# Designing a minibinder for a winged helix-turn-helix transcriptional regulator

Target, from an Acidimicrobiaceae bacterium: MSISTEPDISLVFADPLRREILDLLADEQLCTCHLVELTGAKQPTISHHLKVLKQFGIVESEAVGRNTYYRIVSSSLIDYANSLISLAKKASYSQKERLGCQ

Starting binder: PSEEERRRNREAIERARRIWRRVSRGENLSEEEIREAIEFIEGILRSSKFSEKAKRQAEFTLRKVYKYIERRAAQ

Every structure and outcome here is a model's prediction, not a laboratory measurement.

## Contacts from the first and third helices

Binder F60 rests against target L24 and L38. K64 touches L24, hydrogen-bonds to the target's D23 backbone and, like R71, pairs with its D27. Is F60W/K64W/R71N predicted to be neutral for binding?

Prediction: No, it is very detrimental, and the model cannot place the binder reliably. Added bulk and the loss of both charges facing D27 may contribute.

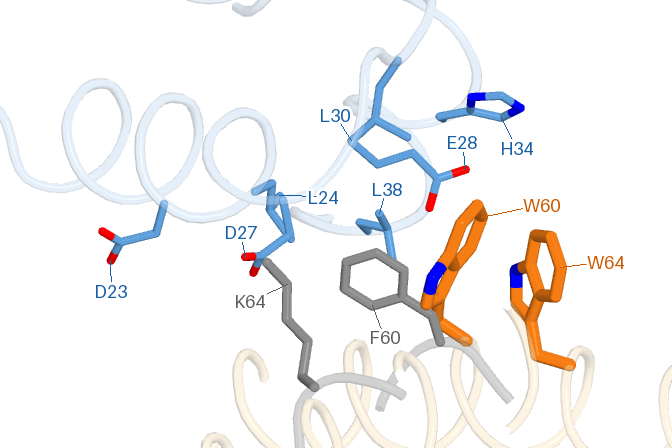
F60W and K64W near target L24, D27 and L38, with old side chains gray, new ones orange and target residues blue. Only one of the repeated predictions is pictured each time, with dashes for its possible hydrogen bonds; the text goes by what most predictions agree on, which may be fewer bonds.

Binder R21 and R25 form salt bridges with target E20, R21 also bonds to the T39 backbone, and K67 grazes D27. Is R21N/R25H/K67G predicted to bind more strongly?

Prediction: No, far more weakly, with no dependable pose. Removing positive charge probably suits this acidic surface poorly.

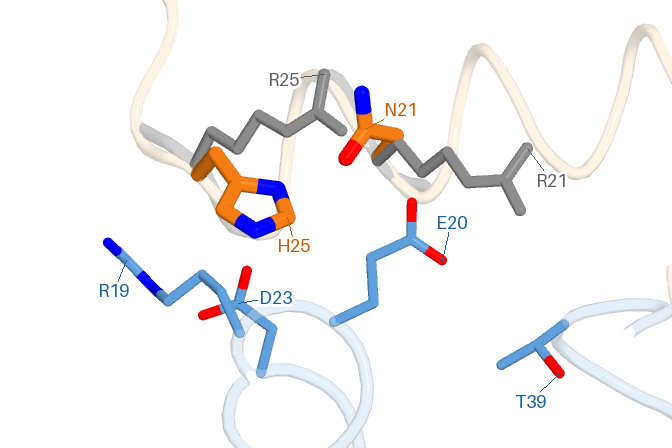
R21N and R25H, overlaid on the earlier pose, near target E20 and T39.

Binder S24 sits against target D23, and K67 lies by D27. Is S24E/K67D a predicted upgrade over the current lead?

Prediction: No, it is a steep downgrade, and the binder's placement becomes uncertain. Both new acids would face target acids, so repulsion is likely.

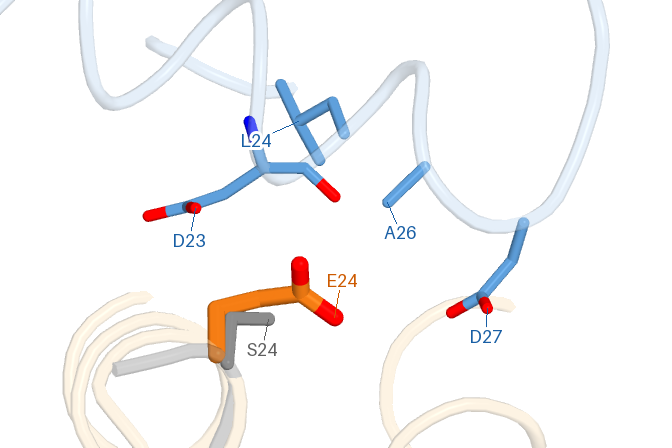
S24E, overlaid on the earlier pose, near target D23 and D27.

Binder W20 lies against target E20 and L24, while R21 and R25 pair with E20. Does W20Y/R21V/R25H push predicted affinity up or down?

Prediction: Down, sharply, with no convincing complex. Target E20 loses both arginine partners, which may matter more than the smaller ring.

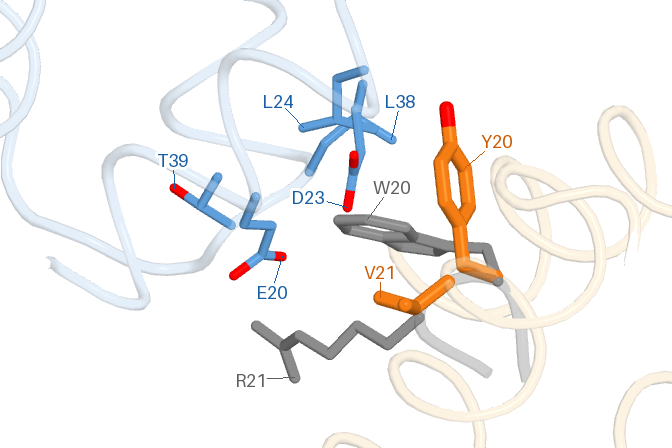
W20Y and R21V near target E20, L24 and T39.

Binder R25, R63 and K64 pair with target E20, E28 and D27, respectively. Should R25T/R63A/K64R leave modelled binding unchanged?

Prediction: No, it does great harm and leaves the pose unresolved. Position 64 stays positive, but two other salt bridges become impossible, a plausible cause.

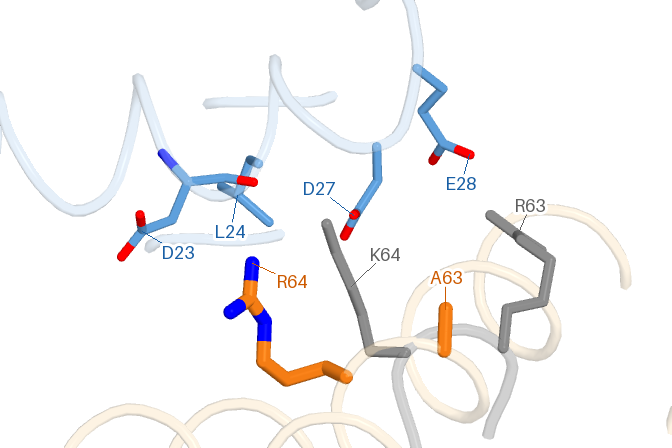
K64R and R63A near target D27 and E28.

Binder F60 covers target L24 and L38, while K67 brushes D27 and R71 pairs with it. Is tighter binding expected from F60I/K67F/R71G?

Prediction: No, it appears much weaker and has no trustworthy pose. Isoleucine may cover the leucines less well, and D27 loses nearby positive charge.

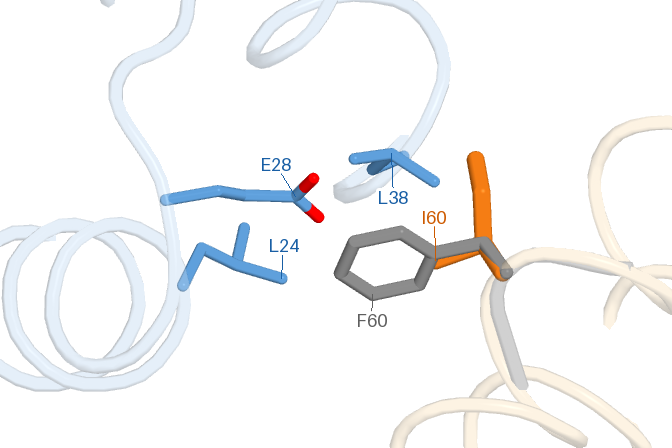
F60I, overlaid on the earlier pose, near target L24 and L38.

Binder K53 just reaches target E37, and K64 contacts D23, L24 and D27. Does K53S/K64R improve on the current lead in the model?

Prediction: Yes, it is an upgrade, and both changes carry forward. S53 still only skims E37. R64 bonds to the target's D23 and L24 backbones and pairs with both D27 and E28, while binder K67 gains a bond to the D27 backbone. Arginine's broad, hydrogen-bonding tip probably helps, though its effect is not isolated.

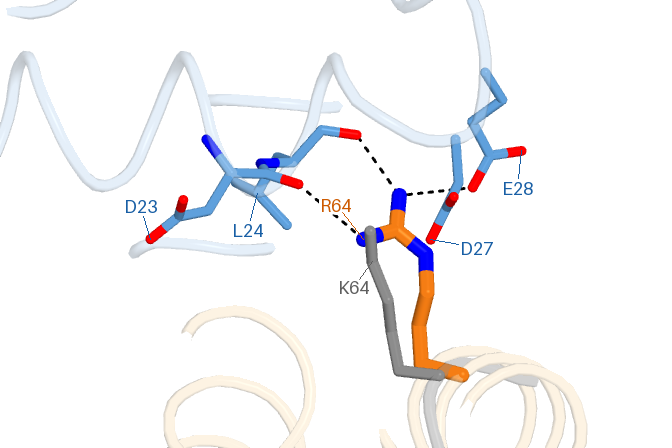
K64R near target D23, L24, D27 and E28.

Binder W20 touches target E20 and L24, R64 spans D23, L24, D27 and E28, and K67 bonds to D27. Which way does W20F/R64Q/K67R move computed affinity?

Prediction: Far down, with no settled pose. Uncharged glutamine cannot reproduce R64's two salt bridges, which may explain much of the loss.

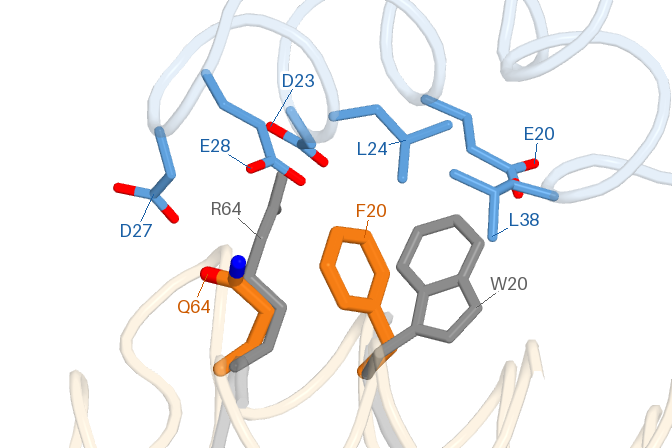
R64Q and W20F near target E20, L24, D27 and E28.

## Around target E37 and L38

Binder I13 has no lasting target contact, while Q57 touches target L38 and bonds to its backbone. Is I13V/Q57N neutral in the prediction?

Prediction: No, it is detrimental. V13 makes no stable contact, and N57 only grazes target E37 and L38. Binder R17 trades its bonds to those backbones for a salt bridge with E20, displacing R21 in that role. R25 pairs with target D23 but nears the like-charged R19. In this setting, the shorter asparagine seems to fall short of the backbone.

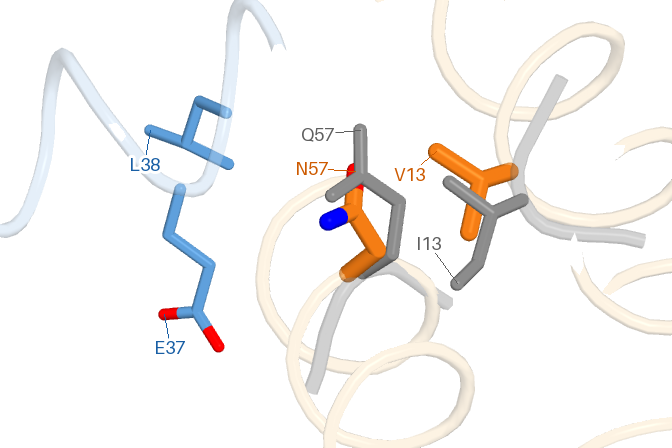
Q57N and I13V with target E37 and L38.

Binder R17 bonds to the target's E37 and L38 backbones, F60 covers L24 and L38, and R63 pairs with E28. Is R17Y/F60L/R63A expected to bind more strongly?

Prediction: No, far more weakly, and its position is unclear. Polar and greasy contacts change together, so no single cause stands out.

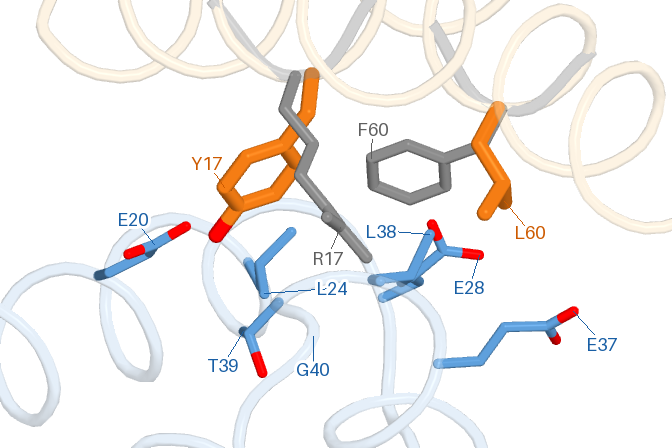
R17Y and F60L, overlaid on the earlier pose, near target L24, E37 and L38.

Binder R25 now lightly touches target D23, R56 pairs with E37, and R71 with D27. Is R25Q/R56K/R71K a computed upgrade?

Prediction: No, it is a major downgrade without a reliable pose. The lysines preserve charge, so arginine's reach may matter, as may the charge lost at 25.

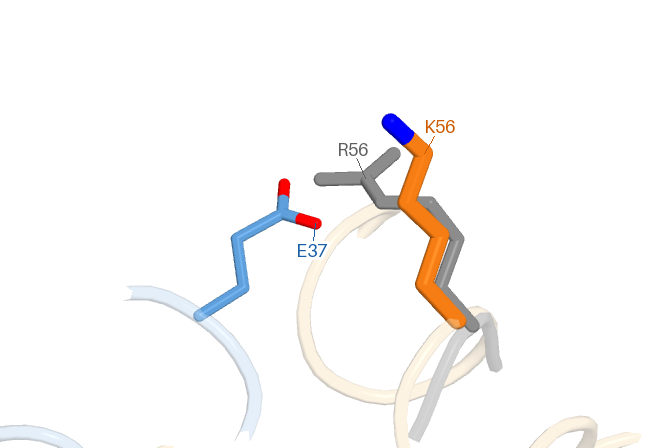
R56K near target E37.

Binder R17 bonds to the target's E37 and L38 backbones, R21 pairs with E20, and R56 with E37. Does R17L/R21N/R56N raise or lower predicted affinity?

Prediction: It lowers it greatly, and no clear binding mode emerges. Losing three arginines probably leaves too few partners for the target's acids and backbone oxygens.

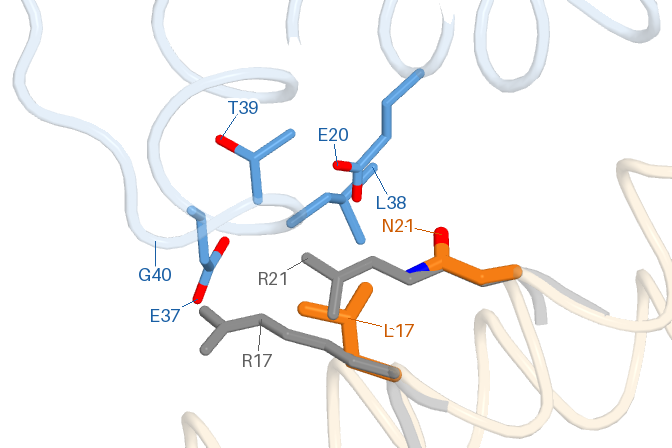
R17L and R21N, overlaid on the earlier pose, near target E20, E37 and L38.

Binder Q57 bonds to the target's L38 backbone, and R71 pairs with D27. Is Q57A/R71M modelled as neutral?

Prediction: No, it is detrimental. A57 hardly reaches L38, and M71 has no lasting contact. Binder R17 and K67 lose their backbone bonds, while R17 pairs with target E20 and R25 with D23, close to R19. These new pairings apparently fail to compensate.

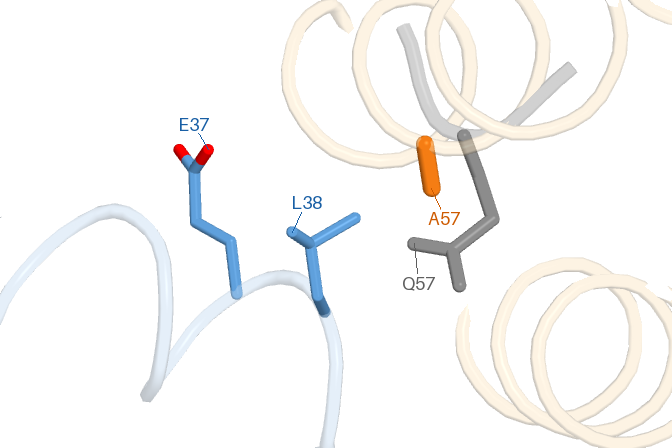
Q57A near target E37 and L38.

## Around target E20 and L24

Binder W20 touches target E20 and L24, while R64 and K67 both engage D27. Is W20K/R64L/K67A predicted to bind more tightly?

Prediction: No, it appears far weaker, with an uncertain pose. Any benefit from lysine near E20 is probably outweighed by losing R64's network.

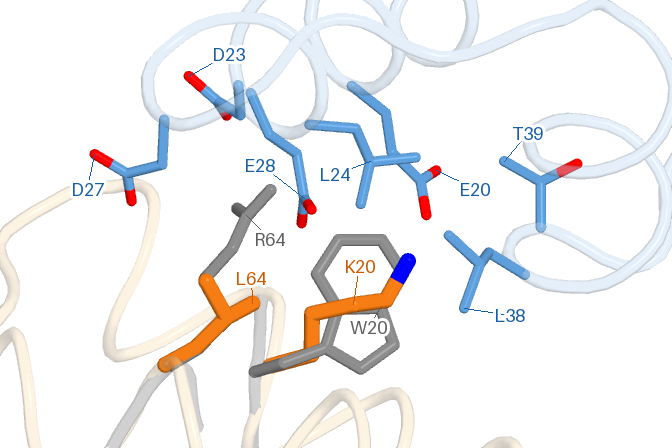
W20K and R64L, overlaid on the earlier pose, near target E20, L24 and D27.

Binder R17 bonds to the target's E37 and L38 backbones, and F60 meets L24 and L38. Is R17F/F60D an expected upgrade over the current lead?

Prediction: No, it is a severe downgrade with no credible placement. Phenylalanine's side chain cannot donate hydrogen bonds, and burying aspartate against leucines is probably costly.

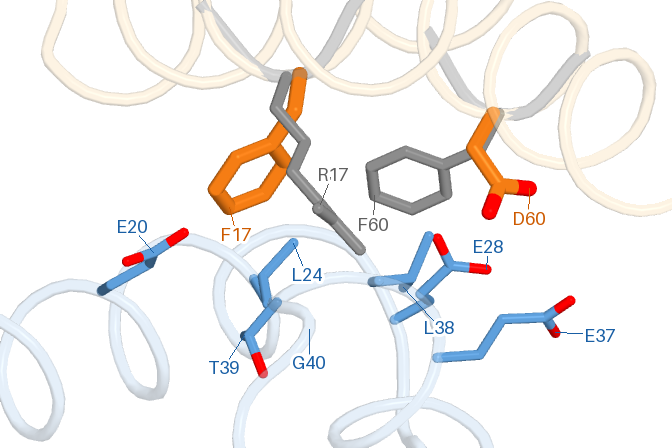
R17F and F60D, overlaid on the earlier pose, near target L24, E37 and L38.

Binder I13 lacks a stable contact, W20 lies against target E20 and L24, and Q57 bonds to the L38 backbone. Does I13V/W20R/Q57N send modelled affinity up or down?

Prediction: Up, by a lot, and this candidate becomes the current lead. R20 pairs with target E20, lies along L24 and L38, and bonds to the L38 backbone. N57 bonds to the E37 and L38 backbones, and V13 brushes L38. Binder R17 shifts to E20 and the T39 backbone, R21 loses its salt bridge, and R25 nears target R19.

Since I13V/Q57N alone fares worse, W20R makes the difference in this combination. Arginine likely fits because its stem covers the leucines while its tip satisfies polar groups.

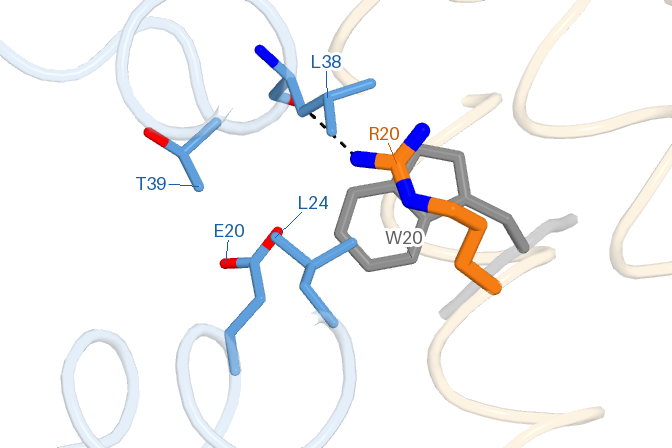
W20R near target E20, L24, L38 and T39.

Binder R17 and R20 both pair with target E20, and F60 now contacts L24, E28, L30 and L38. Is R17L/R20K/F60H predicted to be neutral?

Prediction: No, it is highly detrimental, and the pose becomes unreliable. Lysine offers fewer hydrogen bonds, leucine's side chain offers none, and histidine may be too polar for the leucine patch.

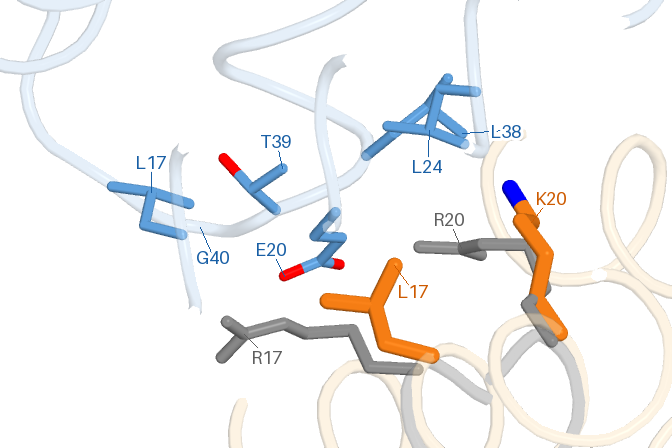
R17L and R20K, overlaid on the earlier pose, near target E20, L38 and T39.

## The periphery and the center

Binder N9, A16 and E52 make no consistent target contact. Is N9D/A16M/E52K computed to bind more strongly?

Prediction: Yes, it appears stronger, and all three changes are kept. The new residues make no consistent contact either, so the contacts do not explain the gain.

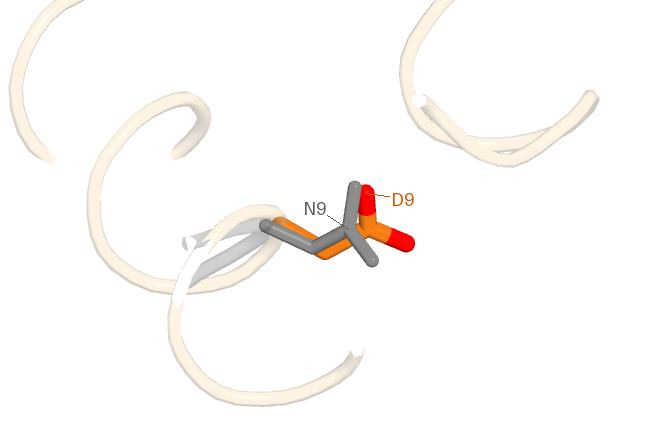
N9D, with no target residue close enough to draw.

Binder R17 and R20 pair with target E20, and R64 with D27 and E28. Is R17Y/R20A/R64I a predicted upgrade?

Prediction: No, it is a large downgrade, and the model finds no firm pose. Removing salt bridges and backbone bonds from both helices is the likely cause.

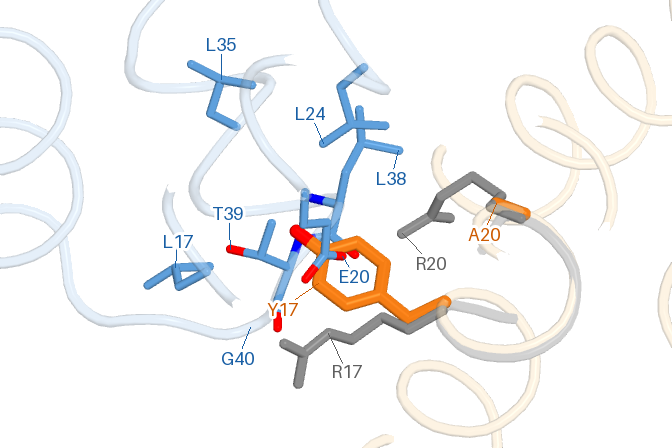
R17Y and R20A, overlaid on the earlier pose, near target E20, L38 and T39.

## What this target wants

The best design carries N9D/I13V/A16M/W20R/E52K/K53S/Q57N/K64R. It is predicted to bind far better than the start, with a confidently modelled interface.

Final binder: PSEEERRRDREAVERMRRIRRRVSRGENLSEEEIREAIEFIEGILRSSKFSKSAKRNAEFTLRRVYKYIERRAAQ

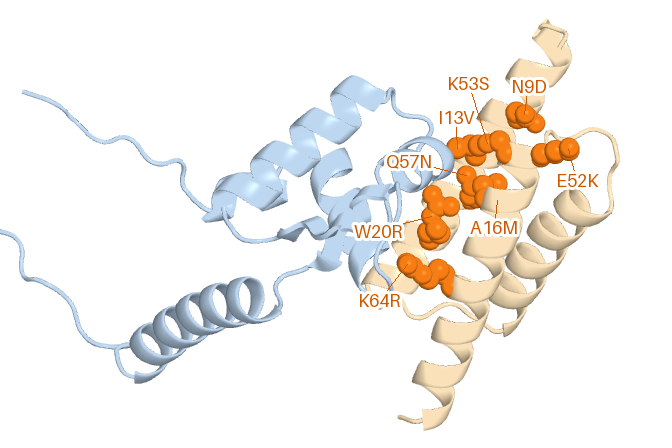
The final complex, target pale blue and binder pale orange, with side chains that differ from the start as orange spheres.

The predictions favor arginines around a small greasy center. Binder R17 and R20 serve target E20, R25 serves D23, R56 serves E37, and R63, R64 and R71 serve D27 and E28. R17, R20 and R64 also bond to the target's backbone. Binder F60 covers target L24, L30 and L38. Small polar side chains complete the interface: S24 bonds to target D23, S53 to E37, and N57, favored only alongside R20, to the E37 and L38 backbones.

The predictions disfavor acids facing target D23 and D27, stripping positive charge from the interface, and replacing F60. Even lysine may not substitute for arginine. Because every candidate combines changes, these preferences are better supported as a pattern than at any single position.